Designing a minibinder against a Lentinula kinase

The target is a non-specific serine/threonine protein kinase from Lentinula.

Target sequence: MLAHNAESSGNEVIVKILNLEPLSASCEVFALKELTQVQQDEHNAKSPWSDQLVLFIKSGFVKDHAGNKWGVIVMRKQPGQQLSQMAEWITGTPEFKRHMVNTVYERTLQKIYDLVEKKGLVHVDFGPTNILVDHDGCYLIDFGAPSVYHIKGTKPTFEEFERWYKIRWGFLWGSVLQEI

Starting binder: TKQERLEKVNKDYHDALYFLMENLKNYKKKNDDDDDDDDDDDDDEIMYKMMKKIEKKYKKALKKVLA

Structure prediction before any mutation:
């Protein structure tokens, strides 16, 4: 068992339990801390991330009864729900669904590129299961490996990145786009 | 060990996605003189197929380690 997710509705936290020594636990904490710096920079009031709650709260370790060590990550639950579960999606016309998808596309691009520009980190798993949506915003979740990698070379310009993003979006969102 | 194999699977996945992004930066210059019907769409379709291949390899490798 590599990971658990436990949600605590009402007090707005999620507890994630992961294998301590695998790459995913240490990479996720690193990515969440880097995102926290972006979210808490007072000079970034206009950041695309300012509409999203600061995700990272704390991390630590636990041992199970067999002595296995597990990483624990406590995160703030984001608002919204998956797009396909929204009442407005389920009952929407194709035109309205296209508008919703285009809004998610644009807002998610702004967030992902902001993290690329500021920290050199790329979220590559921005599919419909990792984005929550409500009337106020789009909220990207799950920053564990393999979802995030660190750019090793020169950062792309926005124009270079958006071309890749558009192709990746089509791959990740293909089934949702077919529902329209 | 299983953990080391998982780490390699994830690293290979990241390296493949990074390589694809680097190739896309280079592709924008190659299309300046192409005819108008198939230049950008063909390159985008190649990149889409490469992403699909990368995902397939990742899922296969992951399943093999977890078996």
């Amino acid at each position: 068992m590599l990971a658990h997710n436990a949600e605590s509705s009402g007090n707005e936290v999620i507890v994630k339990i992961l294998n301590l020594e695998p790459l995913s636990a240490s990479c996720e904490v690193f990515a969440l801390k880097e995102l926290t710096q972006v979210q808490q920079d007072e000079h970034n009031a206009k950041s695309p991330w300012s509409d999203q709650l600061v995700l990272f709260i704390k991390s630590g370790f636990v041992k199970d009864h067999a002595g296995n060590k597990w990483g624990v990550i406590v995160m703030r639950k984001q608002p919204g729900q998956q797009l396909s579960q929204m009442a407005e999606w389920i009952t929407g016309t194709p035109e309205f669904k296209r508008h919703m998808v285009n809004t998610v596309y644009e807002r998610t691009l702004q967030k992902i590129y902001d993290l690329v520009e500021k920290k050199g980190l790329v979220h590559v798993d921005f599919g419909p299961t990792n984005i929550l949506v409500d009337h106020d915003g789009c909220y990207l979740i799950d920053f564990g490996a393999p979802s995030v990698y660190h750019i090793k070379g020169t950062k792309p310009t926005f124009e270079e990145f958006e071309r890749w993003y558009k192709i990746r979006w089509g791959f990740l969102w293909g089934s949702v786009l077919q529902e329209i | 060990t299983k953990q080391e194999r998982l780490e390699k699977v994830n690293k290979d996945y990241h390296d493949a996605l990074y390589f694809l992004m680097e190739n896309l930066k280079n592709y924008k210059k190659k299309n300046d003189d192409d005819d108008d019907d198939d230049d950008d769409d063909d390159d985008d379709e190649i990149m889409y197929k490469m992403m699909k291949k990368i995902e397939k390899k990742y899922k296969k490798a992951l399943k093999k380690v977890l078996a």

All structures and binding effects described here come from computer prediction, not from experiments.

What does D43Y/M51F do? The binder's Asp43 has no steady contact, while Met51 rests against the target's Trp164, Ile167 and Arg168. Predicted binding is about the same, so the starting binder remains the working design. Phe51 keeps those neighbors and reaches Phe171, and Tyr43 finds no lasting partner. The hydrophobic patch seems to accommodate a ring without rewarding it.

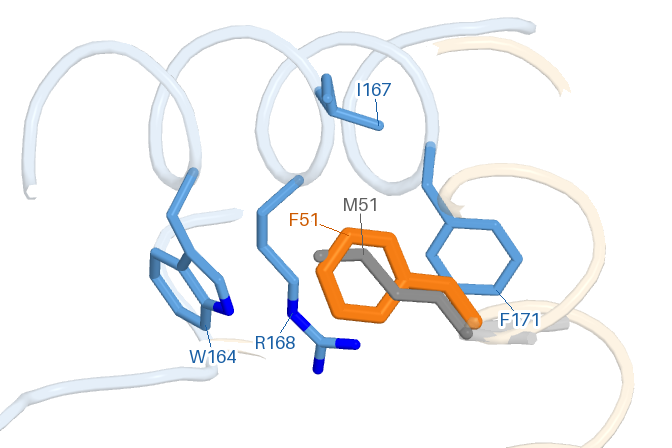
M51F beside the target's Trp164, Ile167, Arg168 and Phe171, with the old side chain gray, the new one orange and target residues blue. Only one of the repeated predictions is pictured each time, with dashes for its possible hydrogen bonds; the discussion ignores those that don't recur across predictions.

How does Y18L fare? The binder's Tyr18 lies against the target's Tyr149 and Ile151. This variant is predicted to bind more weakly and is dropped. Its placement is uncertain, but leucine may be too short or too nonpolar for a site bordered by exposed loop backbone.

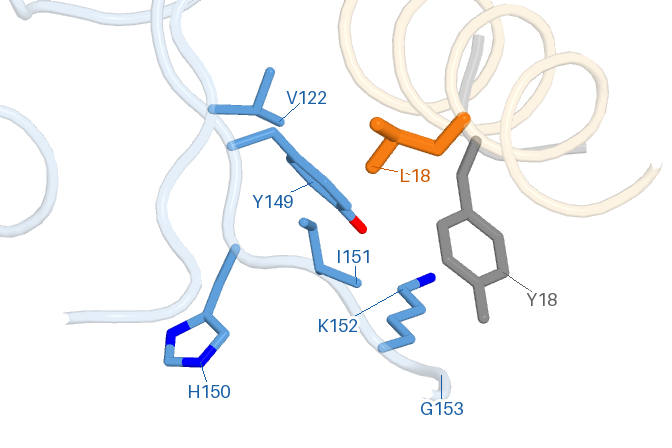
Y18L near the target's Tyr149, Ile151, Lys152 and Gly153.

What follows from E7R/D44E? The binder's Glu7 touches the target's Leu23, and Asp44 forms a salt bridge with Arg163 while contacting Ile167. Expected affinity hardly moves, and neither substitution is kept. Arg7 still meets Leu23, Glu44 pairs with the target's Lys166 instead, and the binder's Leu24 backbone and Lys28 engage Arg163. One set of interactions apparently replaces another.

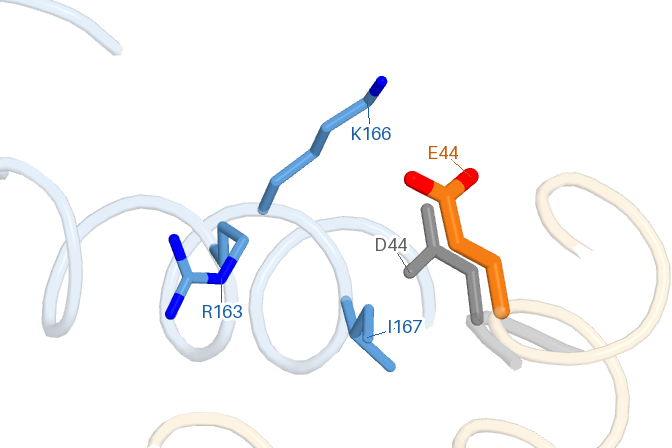
D44E with the target's Arg163, Lys166 and Ile167.

What about Q3G/K52I? The binder's Gln3 grazes the target's Glu21, and Lys52 leans on Phe171. The predicted effect is neutral, leaving the working design as it was. Both contacts persist, suggesting that isoleucine can stand in for lysine's hydrocarbon stem and that Gln3 contributes little.

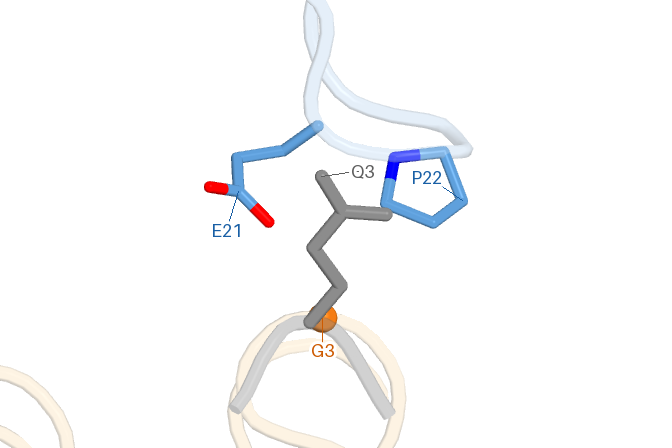
Q3G near the target's Glu21 and Pro22.

How does the binder respond to L17E/L66R? Its Leu17 nestles against the target's Val124 and Arg168, whereas Leu66 has no regular partner. The variant is predicted to bind far worse and is discarded. No reliable arrangement emerges. Burying a charge beside Val124 is a plausible cause, though Arg66 could also contribute.

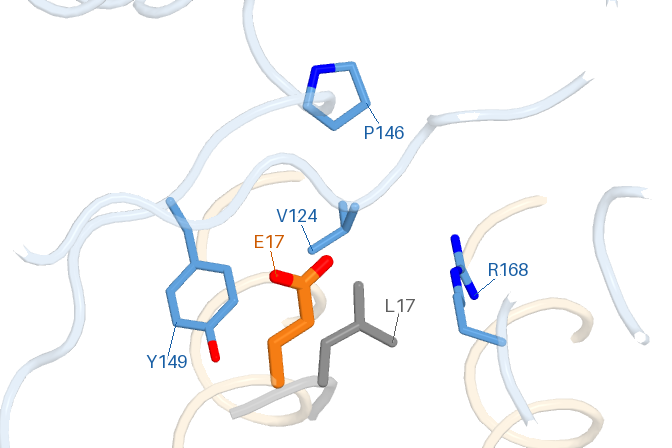
L17E, overlaid on the working design's pose, with the target's Val124, Pro146, Tyr149 and Arg168.

What happens with L17F/Y48F? The binder's Leu17 again starts against the target's Val124 and Arg168, and Tyr48 against Phe171. Predicted affinity holds roughly level, and the pair is not adopted. Phe17 trades Val124 for Tyr149 and Trp164 while retaining Arg168, and Phe48 stays on Phe171. Position 17 seems to accept a larger hydrophobic group, and the Tyr48 hydroxyl looks dispensable.

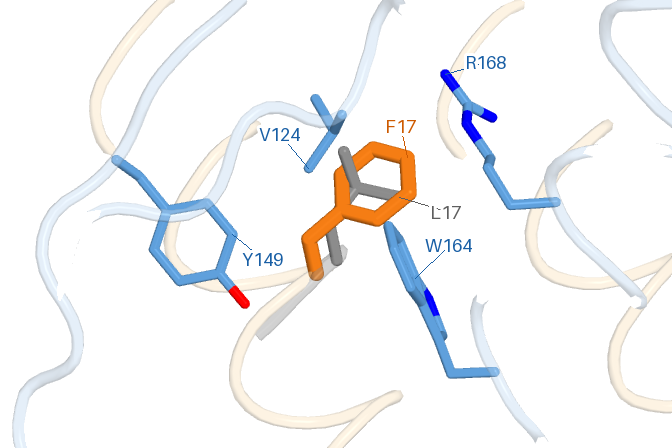
L17F among the target's Val124, Tyr149, Trp164 and Arg168.

Where does K11D/M47I lead? The binder's Lys11 sits near the target's Lys152, another positive charge, and Met47 touches Ile167. This variant is predicted to bind more tightly and becomes the working design. Asp11 makes no steady contact, while Ile47 stays against Ile167. Relief of charge repulsion is a likely reason, but the less flexible isoleucine may help too, and their shares cannot be separated.

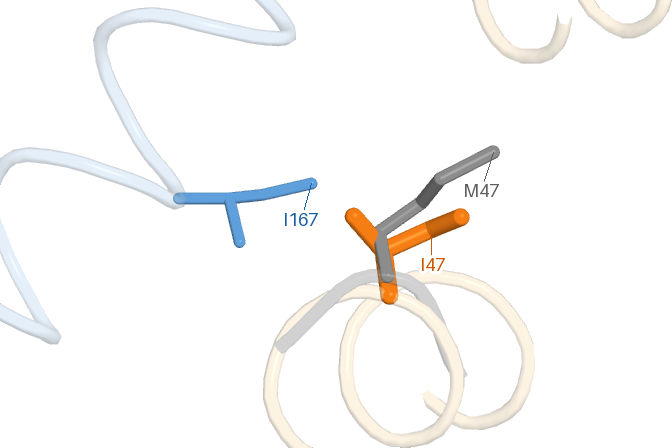
M47I beside the target's Ile167.

What is the effect of K29E/E55L? The binder's Lys29, in a loop, has no consistent contact, while Glu55 makes a salt bridge with the target's Arg168 and touches Phe171. The predicted effect is strongly negative, so both are rejected. The binder cannot be placed with confidence. Leucine cannot balance the charge of Arg168, which probably matters, although Glu29 is not cleared.

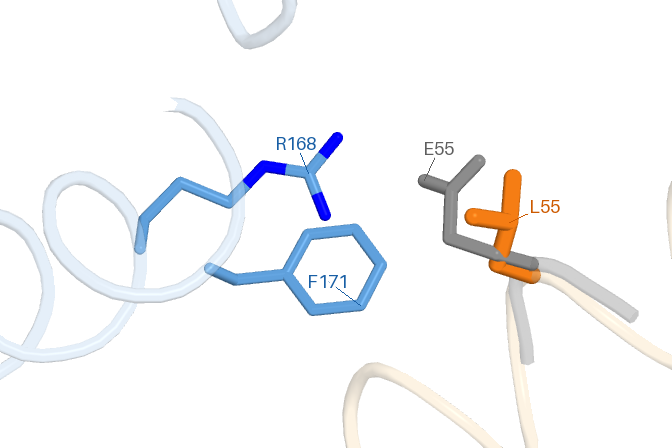
E55L, overlaid on the working design's pose, with the target's Arg168 and Phe171.

How does E7A/K25R compare? The binder's Glu7 contacts the target's Leu23, while Lys25 hydrogen-bonds to the Thr154 backbone and lies along Pro156 and Glu160. Binding is predicted to be similar, and the working design stands. Arg25 keeps the hydrogen bond and adds a salt bridge to Glu160 but leaves Pro156. Ala7 only brushes Leu23, and the binder's Tyr18 loses a hydrogen bond to the target's Gly153 backbone. Gains and losses may cancel.

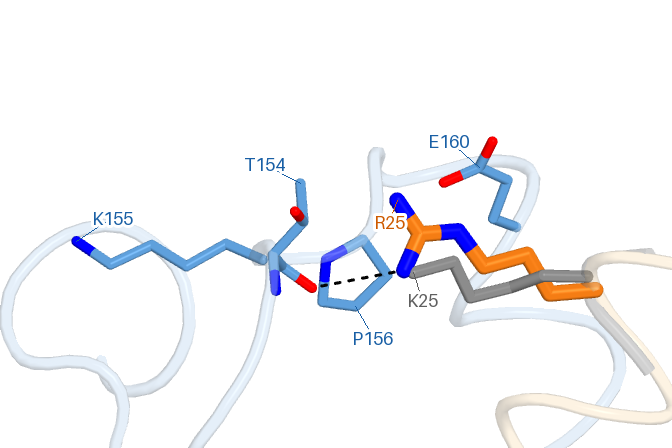
K25R with the target's Thr154, Lys155, Pro156 and Glu160.

What comes of L24F/K25R? The binder's Leu24 fits against the target's Arg163, Trp164 and Ile167, and Lys25 against Thr154, Pro156 and Glu160. The pair is expected to reduce affinity and is set aside. Phe24 keeps the same neighbors, and Arg25 again bridges to Glu160, so the contacts do not explain the loss. Since Arg25 was just tolerated, the bulkier ring is the likelier cause.

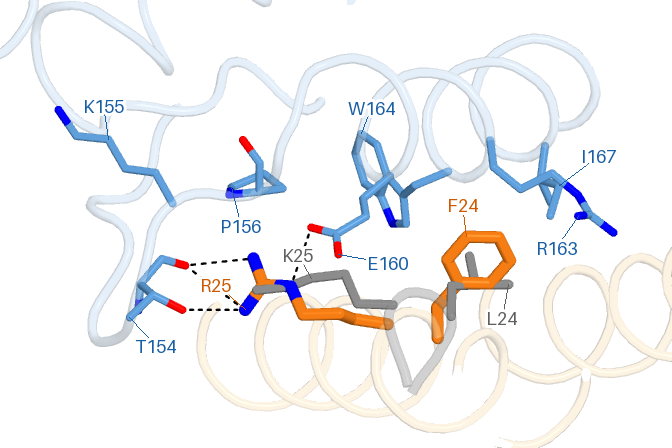
L24F/K25R with the target's Thr154, Pro156, Glu160, Arg163, Trp164 and Ile167.

What does D43M bring? In the working design, the binder's Asp43 just skims the target's Arg163. The substitution is expected to enhance affinity and is carried forward. Met43 is equally distant, and the binder's Lys25 loses its hydrogen bond to the target's Thr154, so the contacts offer no explanation. Methionine might stabilize this very acidic stretch of helix, but charge removal alone seems insufficient, since the Tyr43 variant showed no gain.

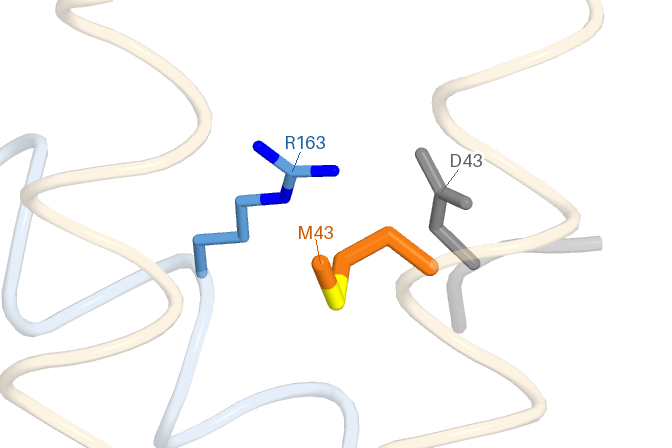
D43M near the target's Arg163.

What does K25R do alone? The binder's Lys25 now touches only the target's Glu160. Predicted binding is essentially unchanged, so lysine stays. Arg25 hydrogen-bonds to the backbone of Thr154 and Lys155, contacts Pro156 and forms a salt bridge with Glu160. These polar interactions may merely replace ones with water.

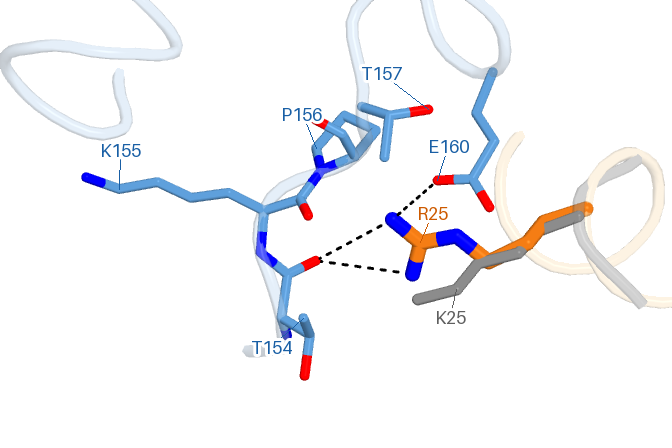
K25R alongside the target's Thr154, Lys155, Pro156, Thr157 and Glu160.

And K25R/Y48V? The binder's Lys25 rests on the target's Glu160, and Tyr48 on Ile167 and Phe171. The variant is about equal by the score and is not retained. Arg25 repeats its interactions and adds a hydrogen bond to the Thr154 side chain, while Val48 scarcely reaches either partner. Because Arg25 alone changed little, the ring at 48 appears nonessential.

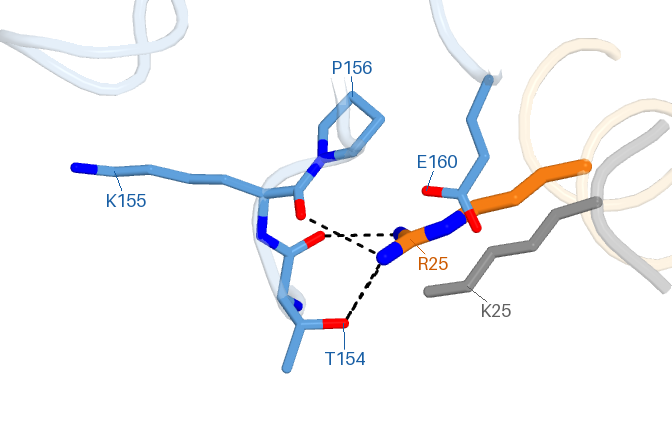
K25R next to the target's Thr154, Lys155, Pro156 and Glu160.

How does Y18E/D40N turn out? The binder's Tyr18 contacts the target's Tyr149 and Ile151, and Asp40 holds Arg163 through a salt bridge and a backbone hydrogen bond. This variant is predicted to bind far better and becomes the working design. Glu18 keeps tyrosine's neighbors, adds Lys152 and hydrogen-bonds to the backbone of Lys152 and Gly153. Asn40 swaps the salt bridge for hydrogen bonding and packing with Arg163. Elsewhere, the binder's Lys25 regains the target's Thr154, and Met51 loses Phe171. A carboxylate probably suits the loop's backbone amides, which leucine could not satisfy, though Asn40 may share the credit.

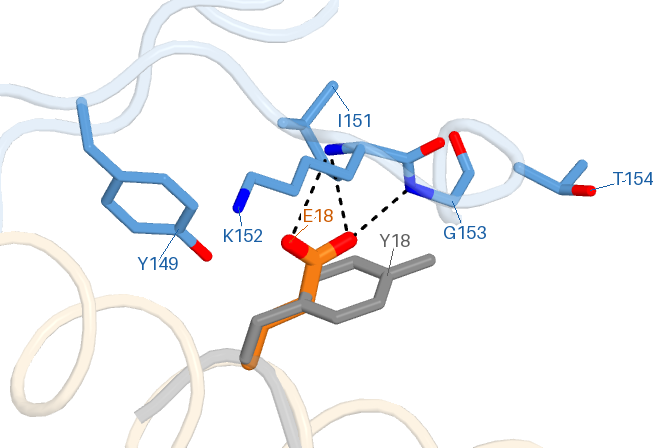
Y18E with the target's Tyr149, Ile151, Lys152, Gly153 and Thr154.

What results from Q3E/E18Y? The binder's Gln3 touches the target's Glu21, and Glu18 engages Tyr149 and the loop from Ile151 to Gly153. The variant is far inferior by the score and is dropped. Tyr18 retains only Tyr149 and a hydrogen bond to Gly153, Glu3 drifts toward Pro22 and Leu23, and the binder's Lys25 again releases the target's Thr154. This supports a major role for Glu18, although repulsion between Glu3 and the target's Glu21 could contribute.

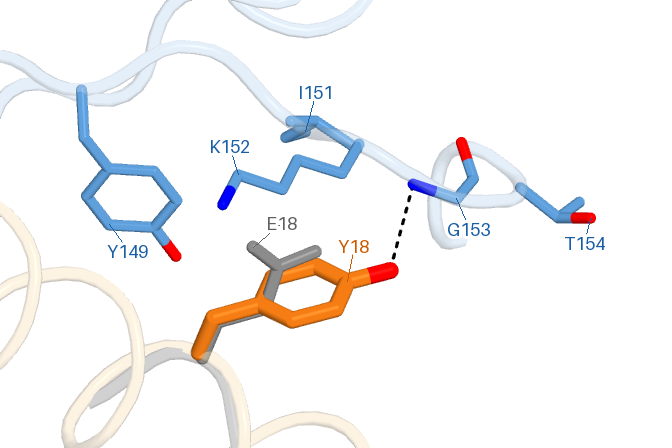
E18Y with the target's Tyr149, Ile151, Lys152, Gly153 and Thr154.

How does Y13L perform? The binder's Tyr13 rests on the target's Pro146 and hydrogen-bonds to Arg168. The variant is predicted to bind much more weakly, so tyrosine stays. The modelled complex is too uncertain to read, but leucine lacks both the flat ring and the hydroxyl, and either loss could be responsible.

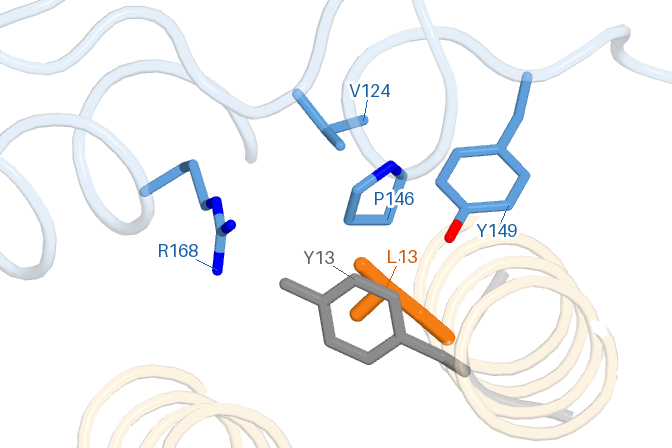
Y13L near the target's Val124, Pro146, Tyr149 and Arg168.

The best design overall carries K11D/Y18E/D40N/D43M/M47I. It is predicted to bind far more tightly than the starting binder, with a confidently modelled interface.

Final binder: TKQERLEKVNDDYHDALEFLMENLKNYKKKNDDDDDDDDNDDMDEIIYKMMKKIEKKYKKALKKVLA

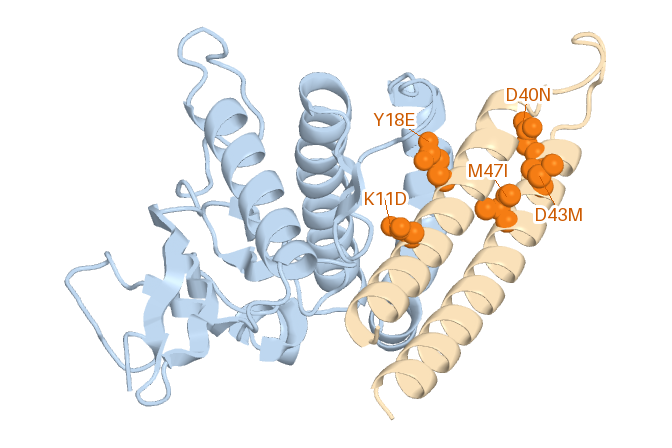
The final complex, with the target pale blue, the binder pale orange and side chains that differ from the start as orange spheres.

For this target, the predictions favor a hydrophobic center ringed by well-placed polar groups. The binder's Leu17, Met21, Leu24, Ile47 and Met51 cover the target's Val124, Phe161, Trp164 and Ile167. Around the target's Arg168, they favor tyrosine at binder position 13 and glutamate at 55. The target's Lys152 loop appears to prefer glutamate at 18 and no positive charge at 11. Asn40 and Asp44 engage the target's Arg163, His14 hydrogen-bonds to its Pro146 backbone, and methionine is favored at 43 for unclear reasons. Binder positions 7, 25, 48 and 52 look tolerant. The predictions argue against leucine at 13 or 18 and, less certainly because other substitutions came along, against a charge at 17, phenylalanine at 24 or losing the acid at 55.